# Side-chain swaps in a minibinder against a TetR-like C-terminal domain

The target was a TetR-like C-terminal domain-containing protein from an uncultured Subdoligranulum sp., and the sequence used may cover only one domain.

Target sequence: MDFLEENQGMVRTILNSNGKTVVLGVLNEQLEWDMKQHFRTAAQAGANPRQDPELLAVLYSGAVINCAQWWLTRGSRMTKEQVVDQFALLVQRL

The site lay across several target helices. It included nonpolar residues such as L27, M35, V64, A68, V84 and F87, along with charged D34, K80, E81 and D85.

Starting binder, 88 residues: PPSIVFIYVLANLEVLLMLFNPPDEDEVERIIDRYVDWSDEEFDAMLRRAERRLDRARDAISEAQFERVYRALRAIRRRRRRRRRRRA

This is the structural model for those sequences.
Amino acid sequence: MDFLEENQGMVRTILNSNGKTVVLGVLNEQLEWDMKQHFRTAAQAGANPRQDPELLAVLYSGAVINCAQWWLTRGSRMTKEQVVDQFALLVQRL
Amino acid sequence: PPSIVFIYVLANLEVLLMLFNPPDEDEVERIIDRYVDWSDEEFDAMLRRAERRLDRARDAISEAQFERVYRALRAIRRRRRRRRRRRA
Repeated sequence: MDFLEENQGMVRTILNSNGKTVVLGVLNEQLEWDMKQHFRTAAQAGANPRQDPELLAVLYSGAVINCAQWWLTRGSRMTKEQVVDQFALLVQRL
Repeated sequence: PPSIVFIYVLANLEVLLMLFNPPDEDEVERIIDRYVDWSDEEFDAMLRRAERRLDRARDAISEAQFERVYRALRAIRRRRRRRRRRRA
């Protein structure tokens, strides 16, 4: 009986798509927490005095995760370089 | 000049994309070019962040993918050091 071999392709496919979602979920929680600490430290040093560090962390971590997820899952015609370049232009203007 | 927020946010996007689609040799050069004006401290911090994210994701990716990303990070560090020496 060769159940494992027959299902190895399916398991690998599921892990690639579900694994990306799981990894992004784990990284999203870490990223938001890390960003909150980073923005709190910057605020204590006088940066961004009119912006709440927790809100900044939620907004920027969300933007990063959504950008990565969109590129990975929708098979965008854009290259990674184009995505990073356009993201950088947007963040510079906010 | 780019704020610390901008640098930090951009670096995290770059790291996430590397985790799921590790760069080949041509892409390594383009990454180094993108961050050529960053200080060595900023660039090294980005690479250390990538290593931490990679370690955190270890259980969710294959060992082959983990090693491929790790190799790409080493190539990026090595190639940037070589390019910096040529400029000095």

All structures and changes in binding were computed, and none was checked by experiment. Each variant was compared with the parent, the best design up to that point.

## L to I at position 16, E to A at position 27

With I16 and A27 in the binder, predicted affinity was lower, and the parent stayed. In helix 1, L16 had reached target L27, V64 and A68, whereas isoleucine, which branches nearer the backbone, reached only L27. In helix 2, alanine gave up the salt bridge to target K80, and binder N21 lost a hydrogen bond to that lysine.

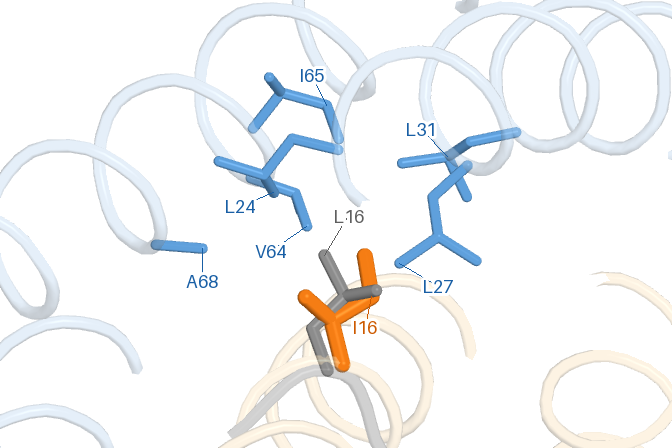
L to I at position 16 near target L27, V64 and A68, with the old side chain gray, the new one orange and target residues blue. The close-ups each come from a single predicted structure, whose polar contacts are dashed; only those that persist from model to model count as bonds in the text.

## Y to L at position 8, N to Q at position 12, R to H at position 52

Introducing L8, Q12 and H52 gave higher predicted affinity, and this variant became the parent. In helix 1, Y8 had rested against target M35 and H38, while leucine only grazed M35. The longer Q12 kept target L31 and added V64. Position 52, in helix 3, had no steady contact either way. Elsewhere, contacts were both gained and lost, so no single swap could be credited.

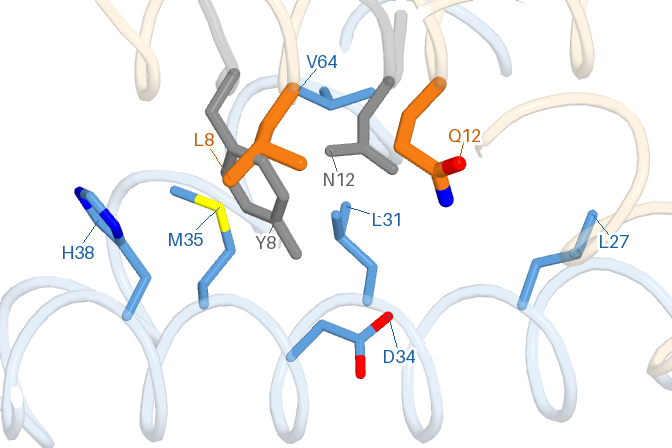
Y to L at position 8 and N to Q at position 12, near target L31, M35, H38 and V64.

## L to T at position 13, I to Y at position 61

The variant carrying T13 and Y61 had much lower predicted affinity and was dropped. Its placement on the target was uncertain. Binder L13 had sat among target C67, A68, V84 and F87, and loop residue I61 against V23. Small, polar threonine probably suited that nonpolar pocket poorly, though the tyrosine may have contributed.

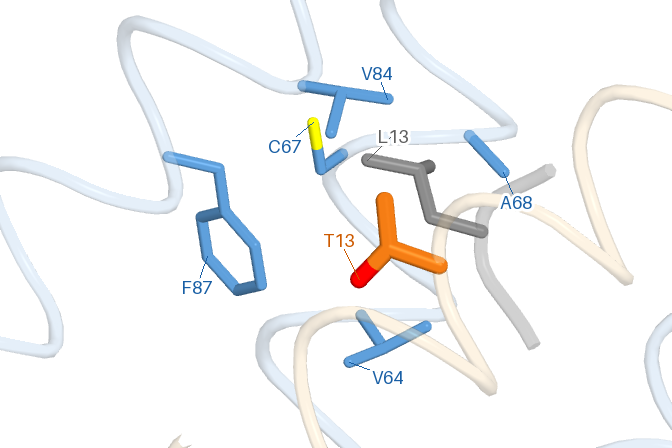
L to T at position 13, with target V64, C67, A68, V84 and F87.

## E to R at position 27, R to F at position 30

Placing R27 and F30 in helix 2 left predicted affinity far lower. Binder E27 had paired with target K80, and binder R30 with E81. The new arginine took over E81 while phenylalanine merely leaned against it, and binder N21 lost contacts with K80. A bridge to E81 apparently could not compensate, and the parent was retained.

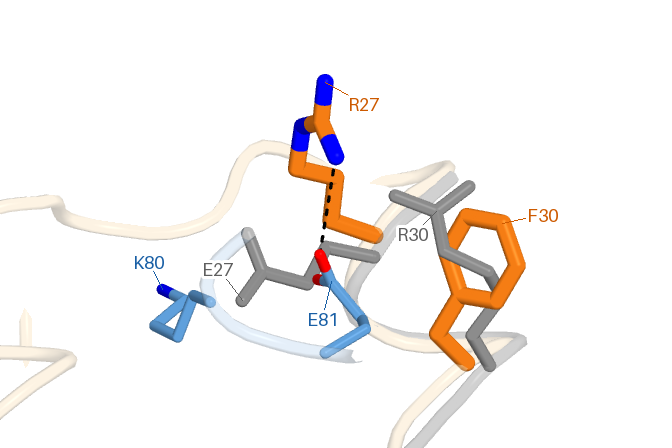
E to R at position 27 and R to F at position 30, beside target K80 and E81.

## F to D at position 20, N to M at position 21, R to V at position 30

For the binder with D20, M21 and V30, predicted affinity was lower, so the swaps were discarded. Loop residue F20 had covered target K20, V23 and L72, while aspartate met W71 and L72, nonpolar company for a charge. M21 kept the backbone hydrogen bond to target K80 but lost asparagine's additional one. V30 could not form the salt bridge to target E81.

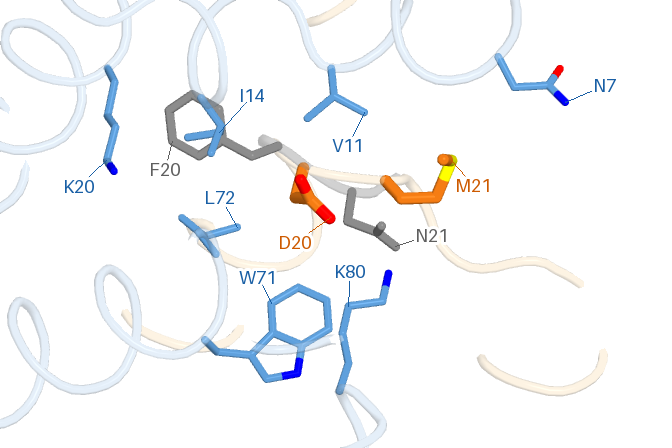
F to D at position 20 and N to M at position 21, near target K20, W71, L72 and K80.

## E to S at position 27, A to I at position 57

Combining S27 with I57 gave much lower predicted affinity, and the parent stood. Serine lost the bridge to target K80, and a hydrogen bond from binder N21 went too. In helix 3, I57 met target L27 just as alanine had. Binder L13 lost target C67 and A68, perhaps because the added bulk shifted the helices.

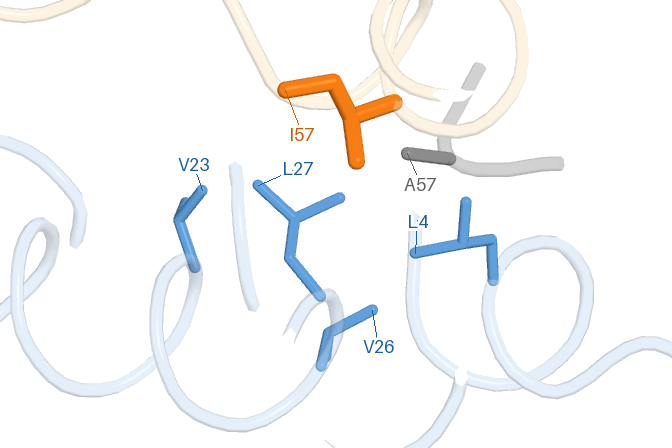
A to I at position 57, near target V23, V26 and L27.

## V to L at position 9, R to A at position 71

With L9 and A71, predicted affinity was higher, and both swaps were carried forward. In helix 1, leucine kept valine's contacts with target Y60, V64, F87 and V91 but not M35. Position 71, in helix 4, had no steady contact before or after. Leucine may have filled the nonpolar space better, though the contacts alone did not explain the gain.

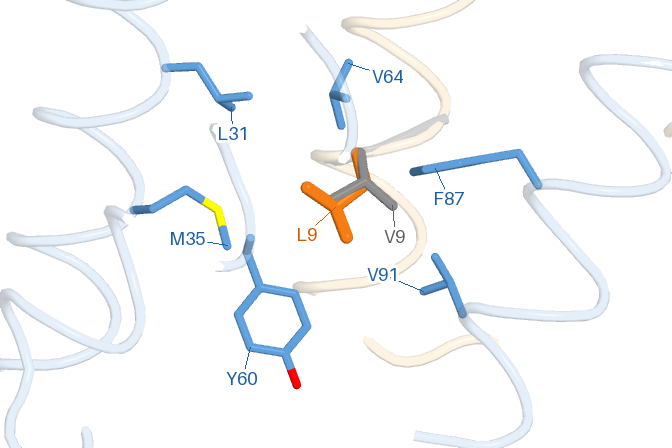
V to L at position 9, among target M35, Y60, V64, F87 and V91.

## L to G at position 13, R to Q at position 34

The G13 and Q34 variant was far lower in predicted affinity and was set aside. It could not be positioned reliably. Glycine removed the side chain that had filled the pocket between target V64, C67, A68, V84 and F87, and may have loosened helix 1. In helix 2, the replaced arginine had lain against target V84.

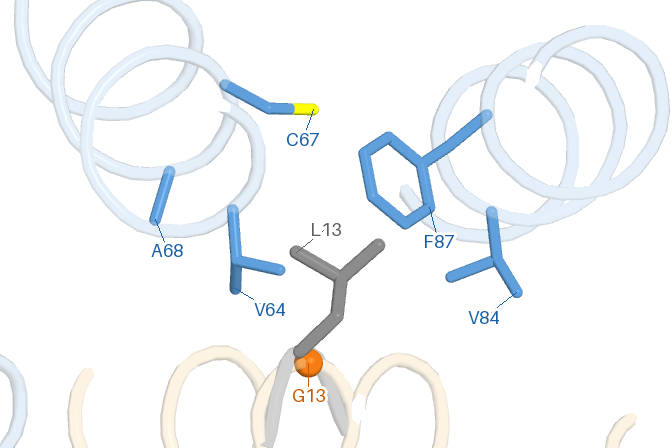
L to G at position 13, laid onto the parent's pose, with target V64, C67, A68, V84 and F87.

## F to W at position 6, E to N at position 27

Swapping in W6 and N27 made predicted affinity much lower, so neither was kept. In helix 1, F6 had touched target A88, V91 and Q92, and the larger ring lost A88. Neutral N27 traded the salt bridge with target K80 for a hydrogen bond to E81.

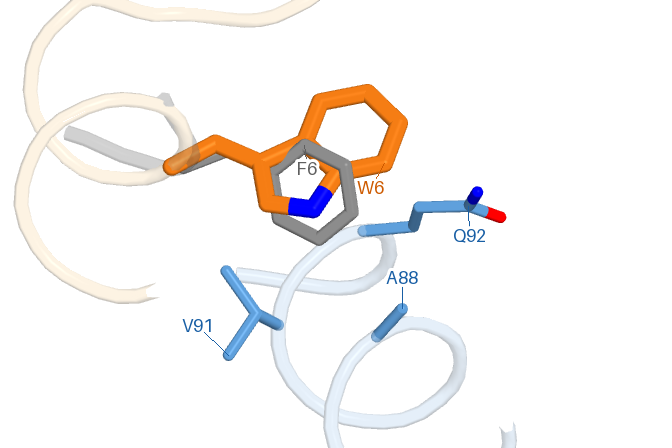
F to W at position 6, beside target A88, V91 and Q92.

## R to Y at position 56, A to L at position 60

With Y56 and L60 in helix 3, the binder had higher predicted affinity and became the parent. Tyrosine kept arginine's contact with target Q30 and added V26. Leucine settled against target V26, where alanine had only brushed V23 and V26. Binder R53 also gained a hydrogen bond to target Q30. Fuller coverage of this target helix plausibly helped.

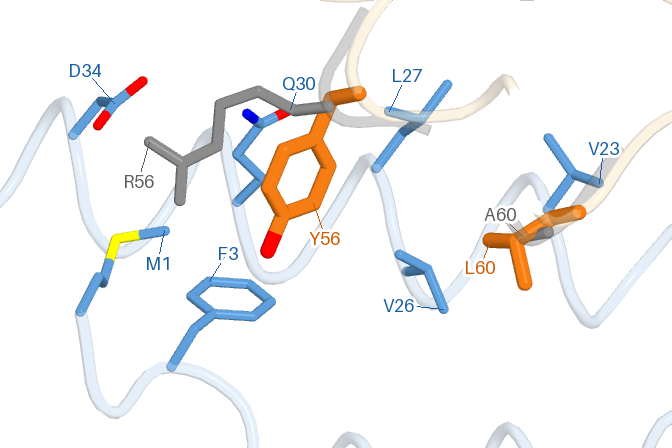
R to Y at position 56 and A to L at position 60, near target V23, V26, L27 and Q30.

## L to Y at position 10, E to R at position 27

Together, Y10 and R27 produced far lower predicted affinity and were rejected. No dependable binding arrangement emerged. In helix 1, L10 had lightly touched target V84, F87 and A88, where tyrosine may have lacked room. Arginine put a positive charge where glutamate had paired with target K80.

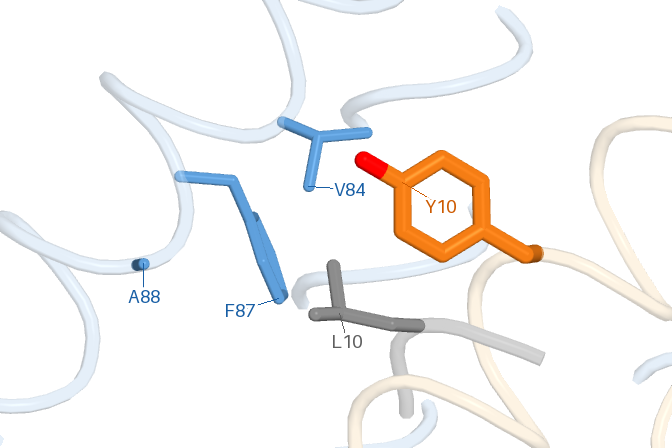
L to Y at position 10, with target V84, F87 and A88.

## I to R at position 4, L to I at position 13

With R4 and I13 in helix 1, predicted affinity was lower, and the parent remained. R4 touched target H38 more firmly than isoleucine had, I13 kept all of leucine's neighbors, and binder R49 gained a salt bridge to target D34. These contacts did not explain the decline, although isoleucine's shape may have fitted the pocket less well.

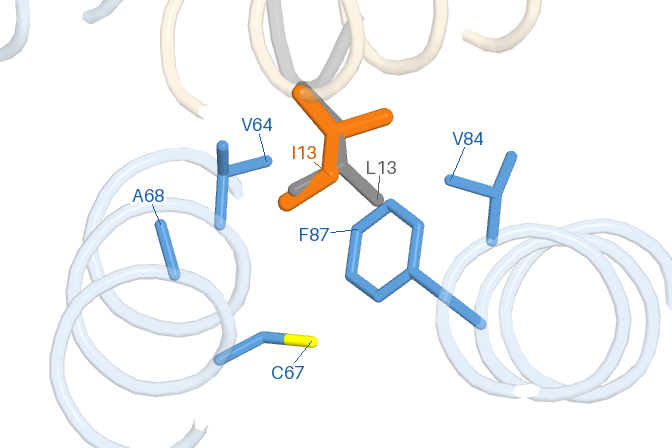
L to I at position 13, among target V64, C67, A68, V84 and F87.

## F to W at position 6, L to F at position 17

The pairing of W6 and F17 came out much lower in predicted affinity and was not kept. Tryptophan again lost target A88. At the end of helix 1, F17 kept leucine's contacts with target A68, W71 and K80 and added V84. Either larger side chain may have crowded the interface.

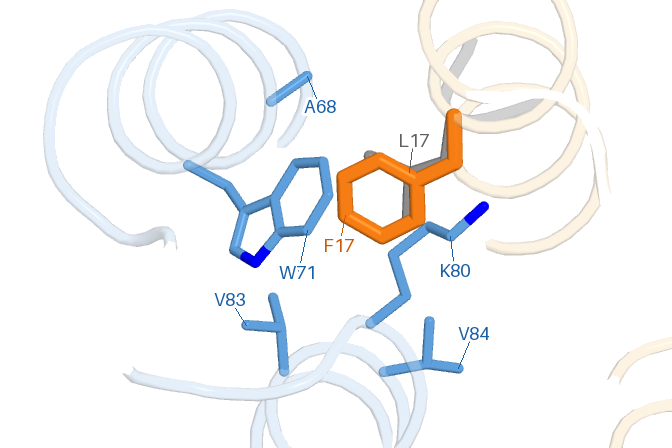
L to F at position 17, near target A68, W71, K80 and V84.

## L to M at position 13, F to D at position 20

For M13 with D20, predicted affinity was far lower, leaving the parent in place. Methionine stayed in the pocket but lost target V84. Aspartate kept only L72 of the ring's target neighbors K20, V23, L24 and L72. Binder N21 also lost contacts with target W71 and K80, suggesting a loosened loop.

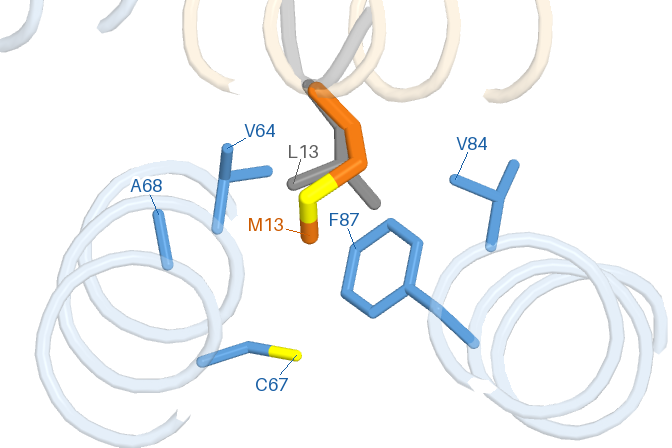
L to M at position 13, among target V64, C67, A68, V84 and F87.

## L to F at position 16, L to I at position 19, R to K at position 53

A binder carrying F16, I19 and K53 had lower predicted affinity and was discarded. F16 added target V64 and I65 to L24, L27 and A68, while position 19 remained marginal. In helix 3, lysine lost arginine's hydrogen bond to target Q30 and salt bridge to D34, and binder Q12 lost a hydrogen bond to the target L27 backbone. These losses may have outweighed the extra packing.

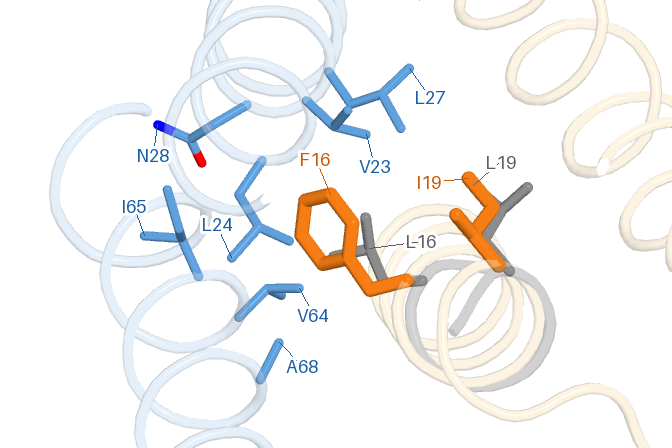
L to F at position 16 and L to I at position 19, near target V23, L24, L27, V64, I65 and A68.

## V to L at position 5, Q to N at position 12

With L5 and the original N12 in helix 1, predicted affinity was higher, making this the parent. Leucine kept target F39 and Y60 but lost M35. Asparagine kept target L31, giving up L27 and V64. The gain may have arisen elsewhere, as binder H52 formed a hydrogen bond to target D34, binder R34 formed one to the E81 backbone, and binder E14 reached V84.

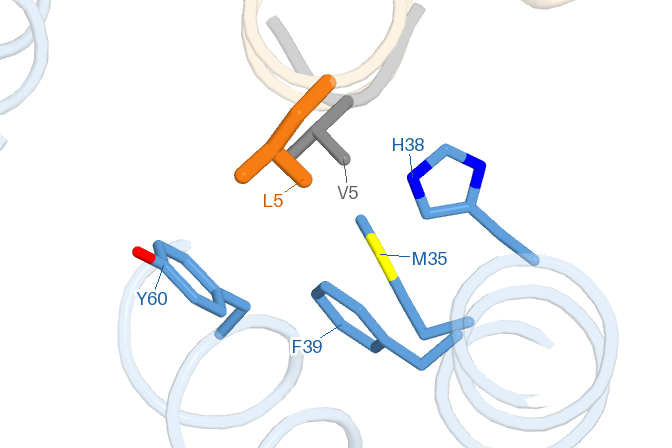
V to L at position 5, near target M35, H38, F39 and Y60.

## L to V at position 9, Y to F at position 35

Restoring V9 alongside F35 left predicted affinity much lower, and the parent was kept. Valine held target V64 and gained F87 but lost M35, Y60 and V91. In helix 2, Y35 had skimmed target V84, while phenylalanine made no steady contact. Binder H52 lost its bond to target D34. The result agreed with the earlier hint favoring leucine at position 9.

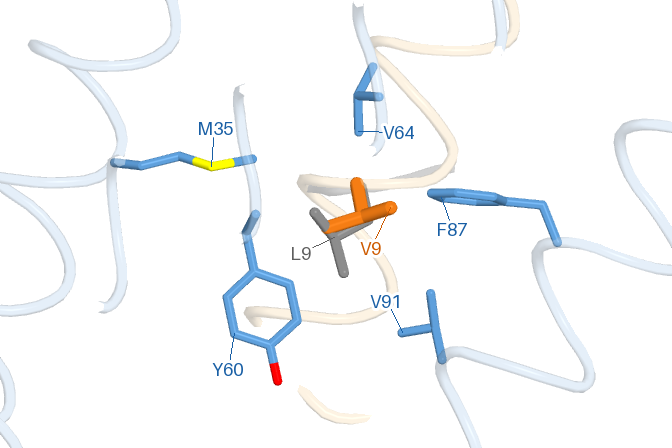
L to V at position 9, among target M35, Y60, V64, F87 and V91.

## The final design

The best design carried L5, L8, L9, H52, Y56, L60 and A71, with position 12 back at N. Its predicted affinity was far higher than that of the start, and its interface was modelled with confidence.

Final sequence: PPSILFILLLANLEVLLMLFNPPDEDEVERIIDRYVDWSDEEFDAMLRRAEHRLDYARDLISEAQFERVYAALRAIRRRRRRRRRRRA

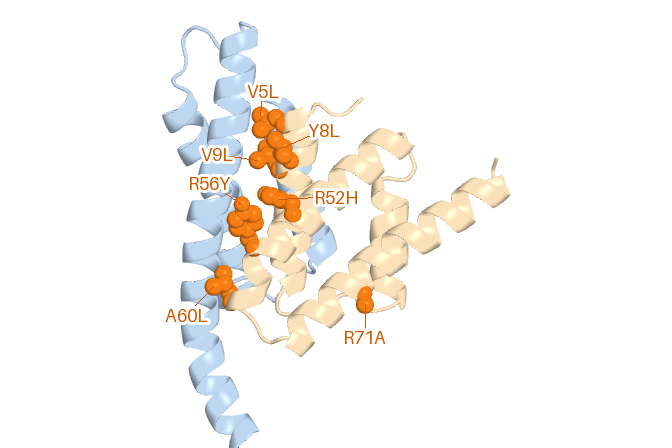
The final complex, with the target pale blue, the binder pale orange and side chains that differ from the start as orange spheres.

## What this target wants from a binder

Every variant combined swaps, so preferences at single positions remained inferences. The predictions favored a nonpolar face on binder helix 1: L13 in the pocket of target C67, A68, V84 and F87, L9 against Y60, V64 and V91, and L5, F6, L16 and L17 around them. In helix 3, they favored larger side chains, Y56 and L60, over the target helix bearing V23, V26 and Q30.

Around this core, they favored binder F20 against target V23 and L72, binder N21 and E27 at target K80, binder R30 at target E81, and binder R53 at target D34.

The swaps to avoid, on these predictions, were replacements of L13 or E27, aspartate at position 20, and larger aromatic side chains at positions 6, 10, 16 and 17. Every variant containing one had lower predicted affinity.